Client: How does a small helical binder grip a surface that mixes charged side chains, hydrophobic patches and exposed backbone? My target is a YhcH/YjgK/YiaL family protein from Bacteroidales.

Target sequence: MIYDSINNIQTYKGLSEDIRIGLEFLCQLTPDTERGIYQLNPRVKAIVSEYETKPENENGYEAHRQNIDIQYLITGEERIACLPVEWLTETKPYSQEYDCALYSAVTIPNPSSLIPHPSYLTLLPGYFAILYPQDGHMPQLTLTTPTKVKKVVIKVALPEES

Starting binder, 80 residues: MSRAERILRRAARFLRRIYRKLGLGSEQFHQFGDGPSSVDDALNAAENVNTENFLDRLSKEERRQVRRLRALLRELRARQ

Structure prediction before any mutation:
């Protein structure tokens, strides 16, 4: 999991060409960017959409297996709760069509001591998150008050296994 | 079940299919799966995909259905 300012994208140029392409695309976004799908190359696509944040996310946590997410807000503010998938309980099995499985942090209590605490990422213009398959995440959470956001999610395809 | 509830359930099923086709809200597909939470939520979802970029990826029939659904949901909201 990576969380950083868009002013620091050069720090990550060595990760992959596809991640670099995705991060550089963030620099082109404005409030006037039309909602839609932008295919940057065969492996990288950007999805621009709008929604209102909520105090809770009914889906719980999610994770992807075929893509890395780069998440960035064009306008508004949002919290993302993050926990490693190994700390979560699957509630909906992986769908290859959606590249998504759903999870819950609500488990039978462990009486001995360990309560998993999520890391909370604050998304707002100027900051991005990179989420890998092991990064369980619960997005679309209200930071202060429910607000409309314009968001880009960049899907960076992982190499297929043979 | 009321006429409005029937319309909301049809809307949720259709919008879920459209979102799936567009690769949108793969993590949100079930927020409409058990039924609509409100007319406002359904209308916001329909408005979200009502751009040339999204609509160009849909069939002519699907584009017409999105427009019809938006109009119907606006009417339902006005009757509240």
């Amino acid at each position: 999991m990576i969380y950083d300012s868009i002013n620091n994208i050069q720090t990550y140029k060595g990760l992959s060409e596809d991640i670099r392409i995705g991060l550089e695309f963030l620099c082109q976004l404005t409030p006037d960017t039309e909602r839609g799908i932008y295919q940057l190359n065969p492996r990288v696509k950007a999805i621009v959409s709008e929604y209102e944040t909520k105090p809770e996310n009914e889906n719980g946590y999610e994770a992807h297996r075929q893509n890395i997410d780069i998440q960035y807000l064009i306008t508004g503010e949002e919290r993302i709760a993050c926990l490693p998938v190994e700390w979560l309980t699957e509630t909906k099995p992986y769908s290859q069509e959606y590249d998504c499985a759903l999870y819950s942090a609500v488990t039978i209590p462990n009486p001995s001591s360990l309560i998993p605490h999520p890391s909370y990422l604050t998304l707002l213009p100027g900051y991005f998150a990179i989420l890998y398959p092991q990064d369980g995440h619960m997005p679309q959470l209200t930071l202060t008050t429910p607000t409309k956001v314009k968001k880009v999610v960049i899907k960076v395809a992982l190499p297929e296994e043979s | 079940m009321s006429r409005a509830e029937r319309i909301l359930r049809r809307a949720a099923r259709f919008l879920r299919r459209i979102y799936r086709k567009l690769g949108l809200g793969s993590e949100q597909f079930h927020q409409f799966g058990d039924g609509p939470s409100s007319v406002d939520d359904a209308l916001n979802a329909a408005e979200n995909v009502n751009t040339e970029n999204f609509l160009d990826r849909l069939s002519k029939e699907e584009r017409r259905q999105v427009r019809r659904l938006r109009a119907l949901l606006r009417e339902l909201r006005a009757r509240q």

Consultant: Binding strips water from polar groups, so they need new partners, while nonpolar groups need a close fit. Every structure and outcome here is a computer prediction, not a measurement.

Client: What does a candidate with the binder changes D41W and R57D do?

Consultant: It ranks far below the start, with no reliable pose. The binder's Asp41 forms a salt bridge with target Lys54, and its Arg57 packs against target Ile37 and hydrogen-bonds to that backbone. Tryptophan lacks the charge and aspartate the donor groups, so either loss could matter.

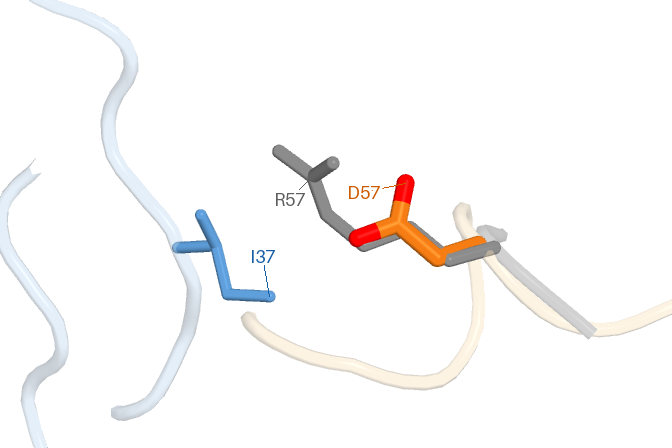
R57D near target Ile37, overlaid on the earlier pose, with the old side chain gray, the new one orange and the target blue. Only one of the repeated predictions is pictured each time, with dashes for its possible hydrogen bonds; the description keeps to bonds found in a majority of the models.

Client: And E27K with D41T?

Consultant: This also ranks far worse, and the model cannot place it confidently. Lysine would remove the like-charge pairing of binder Glu27 with target Glu62, but threonine gives up the salt bridge to target Lys54. Both candidates so far lose Asp41, though neither isolates it.

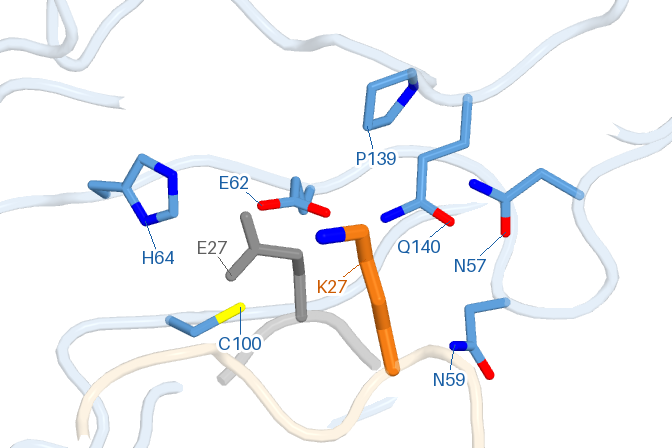
E27K with target Glu62, His64 and Gln140.

Client: What about L24M, E27Q and Q28T?

Consultant: They are expected to enhance affinity, and this becomes the working design. Binder Met24 covers target Ile47 as leucine does. Gln27 drops the charge that sits beside target Glu62, packs on target Val153 and bonds through its backbone to target Gln140. Thr28 rests on target Tyr51, whereas Gln28 only grazes Gln140. Less repulsion and added packing plausibly help, but the credit is shared.

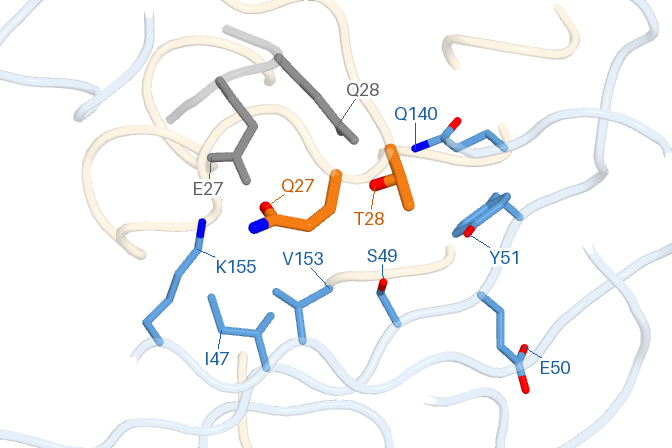
E27Q and Q28T near target Ile47, Tyr51, Gln140 and Val153, with the old binder overlaid on the new pose.

Client: Next, F32I?

Consultant: It ranks higher and is carried forward. That is surprising, since binder Phe32 packs on target Lys92, Ser95, Tyr98, Cys100 and Leu102, while Ile32 makes no lasting contact. However, binder Phe29 now reaches Lys92, Ser26 pairs backbones with Tyr98, and Gln31 hydrogen-bonds to target Ser49. Removing the ring may let the second helix settle better.

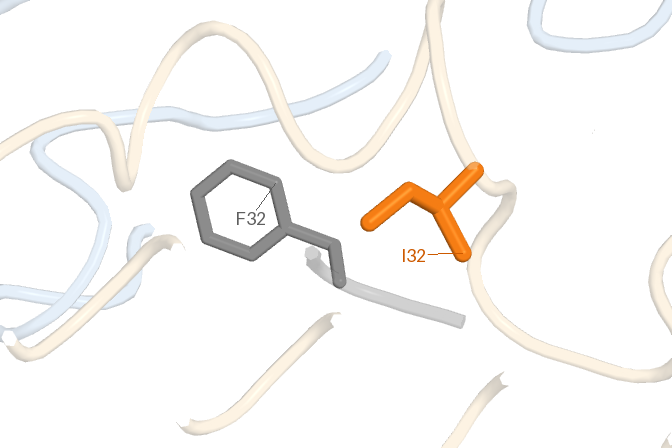
F32I, with the old binder overlaid on the new pose and no target residue near enough to draw.

Client: How do R20L and E52R fare?

Consultant: The pair scores above the working design and replaces it. Binder Leu20 gives up arginine's salt bridge with target Glu97 but packs against both Glu97 and Tyr98. Binder Glu52 lies near target Glu34, like charge against like, whereas Arg52 merely brushes it. Nonpolar packing, relief of repulsion or both could account for the gain.

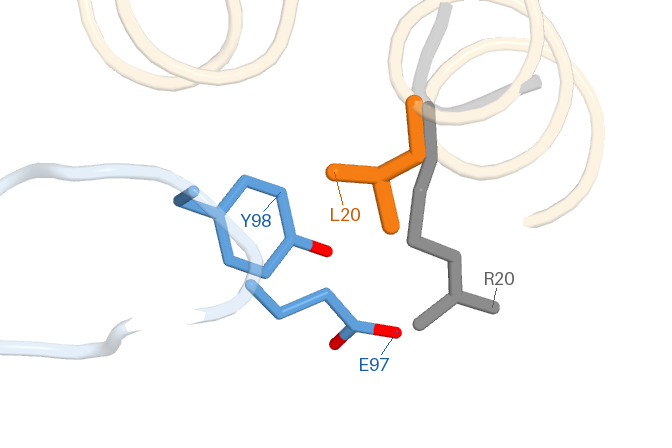
R20L beside target Glu97 and Tyr98.

Client: Suppose we add M24K, E47K and N53K?

Consultant: The design is much less likely to bind, by the model, and no dependable pose emerges. Binder Met24 packs on target Ile47, Glu47 bonds through its backbone to target Arg35, and Asn53 lies on target Gly36 and hydrogen-bonds to the Ile37 backbone. Lysines may put charge where a nonpolar group or compact amide fits, but I can't single one out.

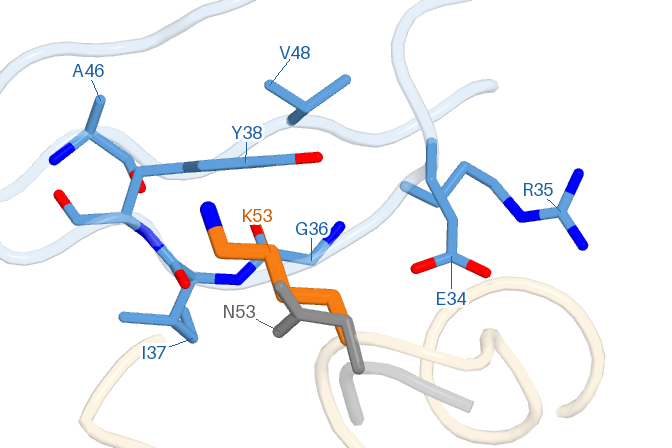
N53K near target Glu34, Arg35, Gly36 and Ile37, overlaid on the earlier pose.

Client: And Q31E with F54M?

Consultant: That ranks worse. Binder Glu31 keeps glutamine's contacts with target Ser49 and Tyr51, though it adds charge to an acidic region. Met54 retains target Gly36 and Ile37 but loses the ring's packing on Arg35, and the backbones of binder Glu47 and Asn48 also release that arginine. A looser hold there is one possible cause.

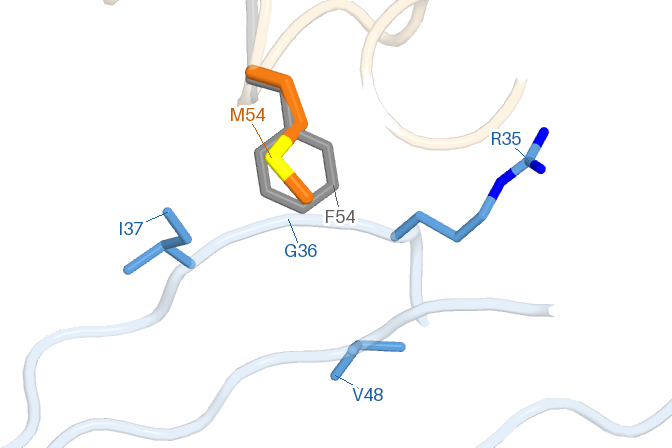
F54M against target Arg35, Gly36 and Ile37.

Client: What happens with H30N, R52Y and F54I?

Consultant: They are expected to reduce affinity sharply. Binder Asn30 still hydrogen-bonds to target Asn57 and Glu62, but lacks histidine's packing on them and on Pro139, and its bond to the Gly60 backbone. Ile54, like methionine, misses target Arg35. Tyr52 gains a backbone bond to target Glu34, which may not offset losing the histidine and phenylalanine rings.

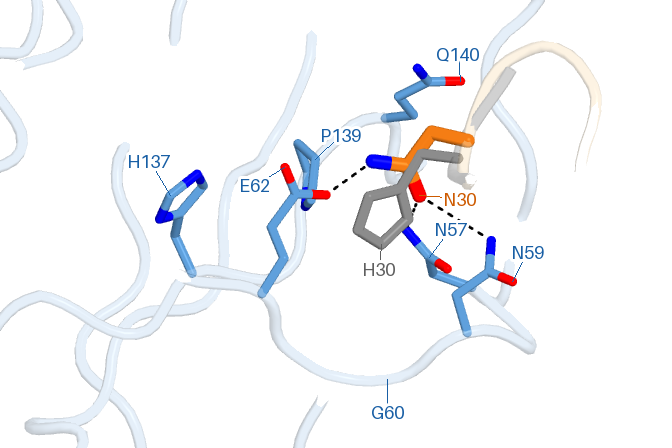
H30N among target Asn57, Asn59, Gly60, Glu62 and Pro139.

Client: How about L20Q, N50Q and R57P?

Consultant: This candidate scores far below the working design. Binder Gln20 keeps target Glu97 but loses Tyr98, and position 50 only skims target Arg35 either way. Pro57 gives up arginine's packing and hydrogen bond at target Ile37, and proline may also distort the fourth helix.

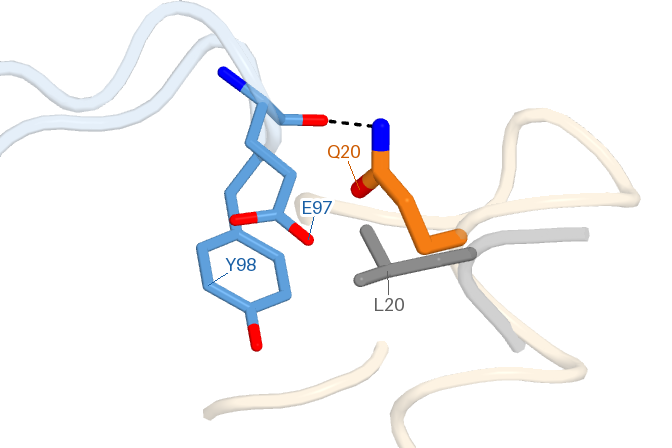
L20Q beside target Glu97 and Tyr98.

Client: And N44D alone?

Consultant: It ranks far lower. Binder Asn44 hydrogen-bonds to the backbone of target Glu50 and packs on Tyr51, while Asp44 holds neither. The shapes are nearly identical, so chemistry is the likely cause: aspartate lacks the amide's donor and brings negative charge toward the target's Glu50 and Glu52.

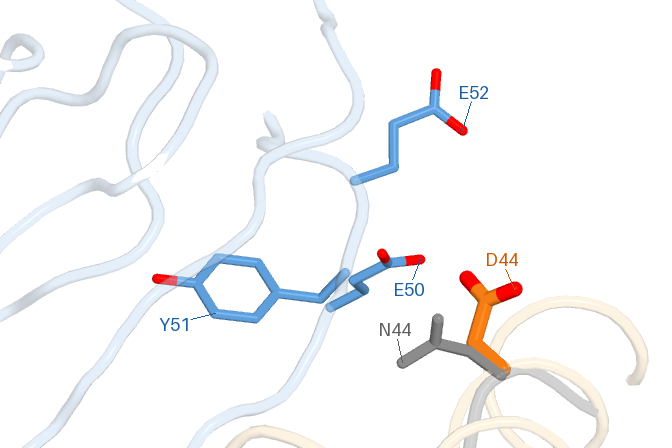
N44D near target Glu50, Tyr51 and Glu52.

Client: What does R52H do?

Consultant: It ranks worse. Both side chains make only glancing contact with target Glu34, so direct contacts explain little. Arginine's positive charge may help at a distance, and nearby binder Thr51 also loses its packing on Glu34.

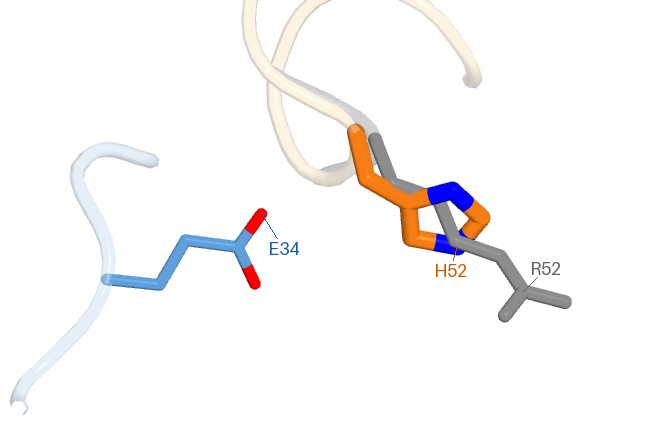
R52H near target Glu34.

Client: Now H30P, S37D and R52S?

Consultant: Predicted binding falls steeply, and the pose shifts. Binder Pro30 loses histidine's network around target Asn57 and Glu62, just grazing Gln140. Asp37 brings a like charge near target Glu52 where serine has no steady contact, and Ser52 leaves target Glu34 altogether. Any of these could contribute.

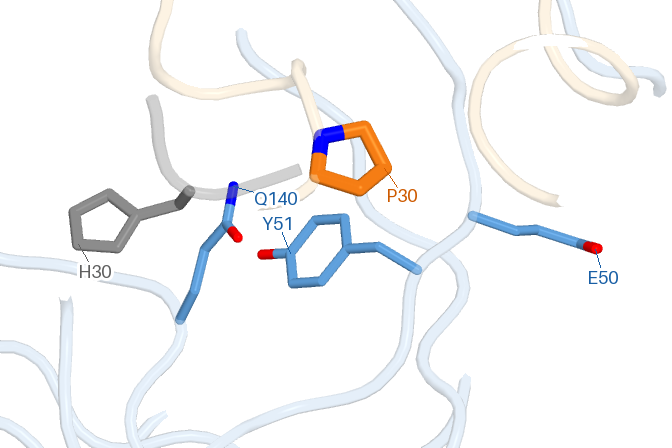
H30P near target Glu50, Tyr51 and Gln140, with the old binder overlaid on the new pose.

Client: And N44I?

Consultant: It scores below the working design, though by less than aspartate. Binder Ile44 touches target Glu52 but loses the Glu50 backbone bond and Tyr51 packing. That suggests the amide's bond matters in itself, with negative charge an extra penalty.

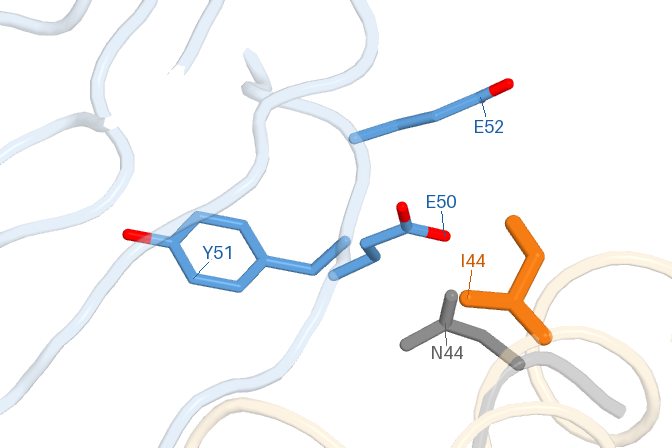
N44I near target Glu50, Tyr51 and Glu52.

Client: What about R16Q with N44Y?

Consultant: Together they rank far worse. Binder Gln16 loses only a faint contact with target Tyr98. Tyr44 packs on target Glu50, Tyr51 and Lys148 and bonds to the backbone of Tyr51 instead of Glu50. But the pose moves, breaking the binder's backbone bonds to target Lys45 and Tyr98. The ring may be too bulky, although it isn't tested alone.

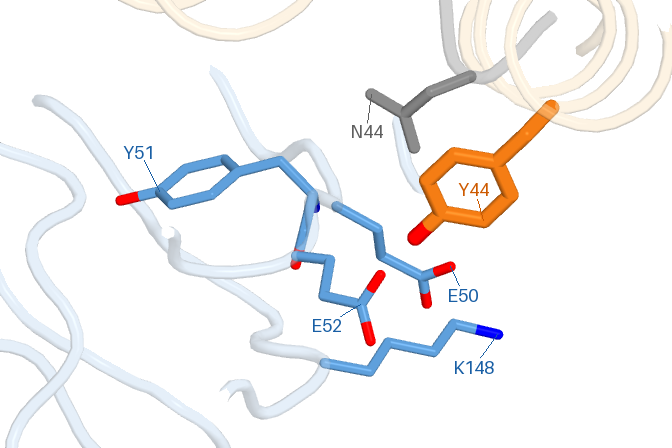
N44Y among target Glu50, Tyr51, Glu52 and Lys148.

Client: And D34Y?

Consultant: It ranks about level, so the working design stays. Binder Tyr34 trades aspartate's salt bridge with target Lys92 for packing that extends from Lys92 to Leu102, while binder Ser26 changes partners. The gains and losses seem to cancel.

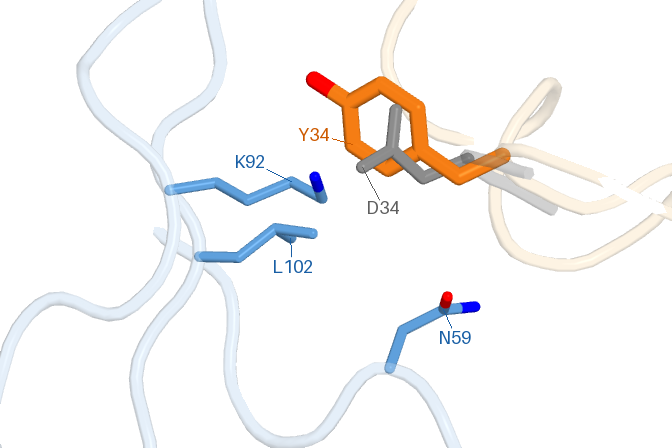
D34Y beside target Asn59, Lys92 and Leu102.

Client: Which design comes out best?

Consultant: The one carrying R20L, L24M, E27Q, Q28T, F32I and E52R. It ranks far above the start, with a confidently predicted interface.

Final sequence: MSRAERILRRAARFLRRIYLKLGMGSQTFHQIGDGPSSVDDALNAAENVNTRNFLDRLSKEERRQVRRLRALLRELRARQ

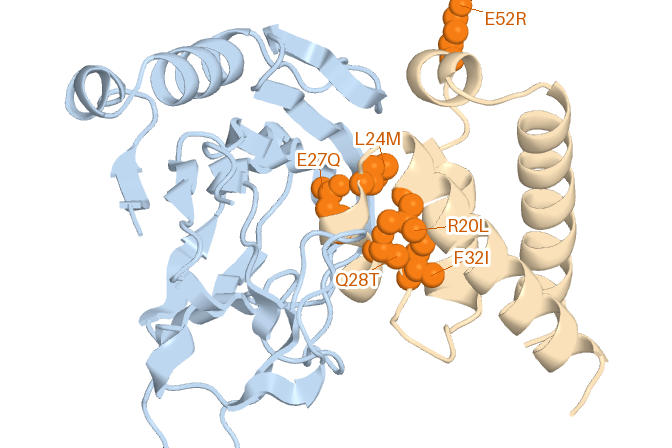
The final complex, with the target pale blue, the binder pale orange and the changed side chains as orange spheres.

Client: So what does this target want from a binder?

Consultant: The predictions favor partners for its exposed backbone, surrounded by close packing. The clearest case is a compact amide at binder position 44, bonding to the target's Glu50 backbone. Along target Arg35 to Ile37, they favor keeping binder Asn53, the Phe54 ring and Arg57. Binder His30 suits the polar site around target Glu62, and Asp41 pairs with target Lys54. Evidence for those residues comes from combined changes, so it is less certain.

The best-ranked design also has nonpolar side chains at binder positions 20 and 24, against target Tyr98 and Ile47, neutral glutamine at 27, and arginine at 52 near target Glu34. Isoleucine is favored over phenylalanine at 32, leaving binder Phe29 on target Lys92, Tyr98, Cys100 and Leu102, while position 34 accepts aspartate or tyrosine.

The predictions argue against replacing Asn44 and, more tentatively, against acids near the target's glutamates, prolines in the contacting helices, and lysines at snug neutral contacts.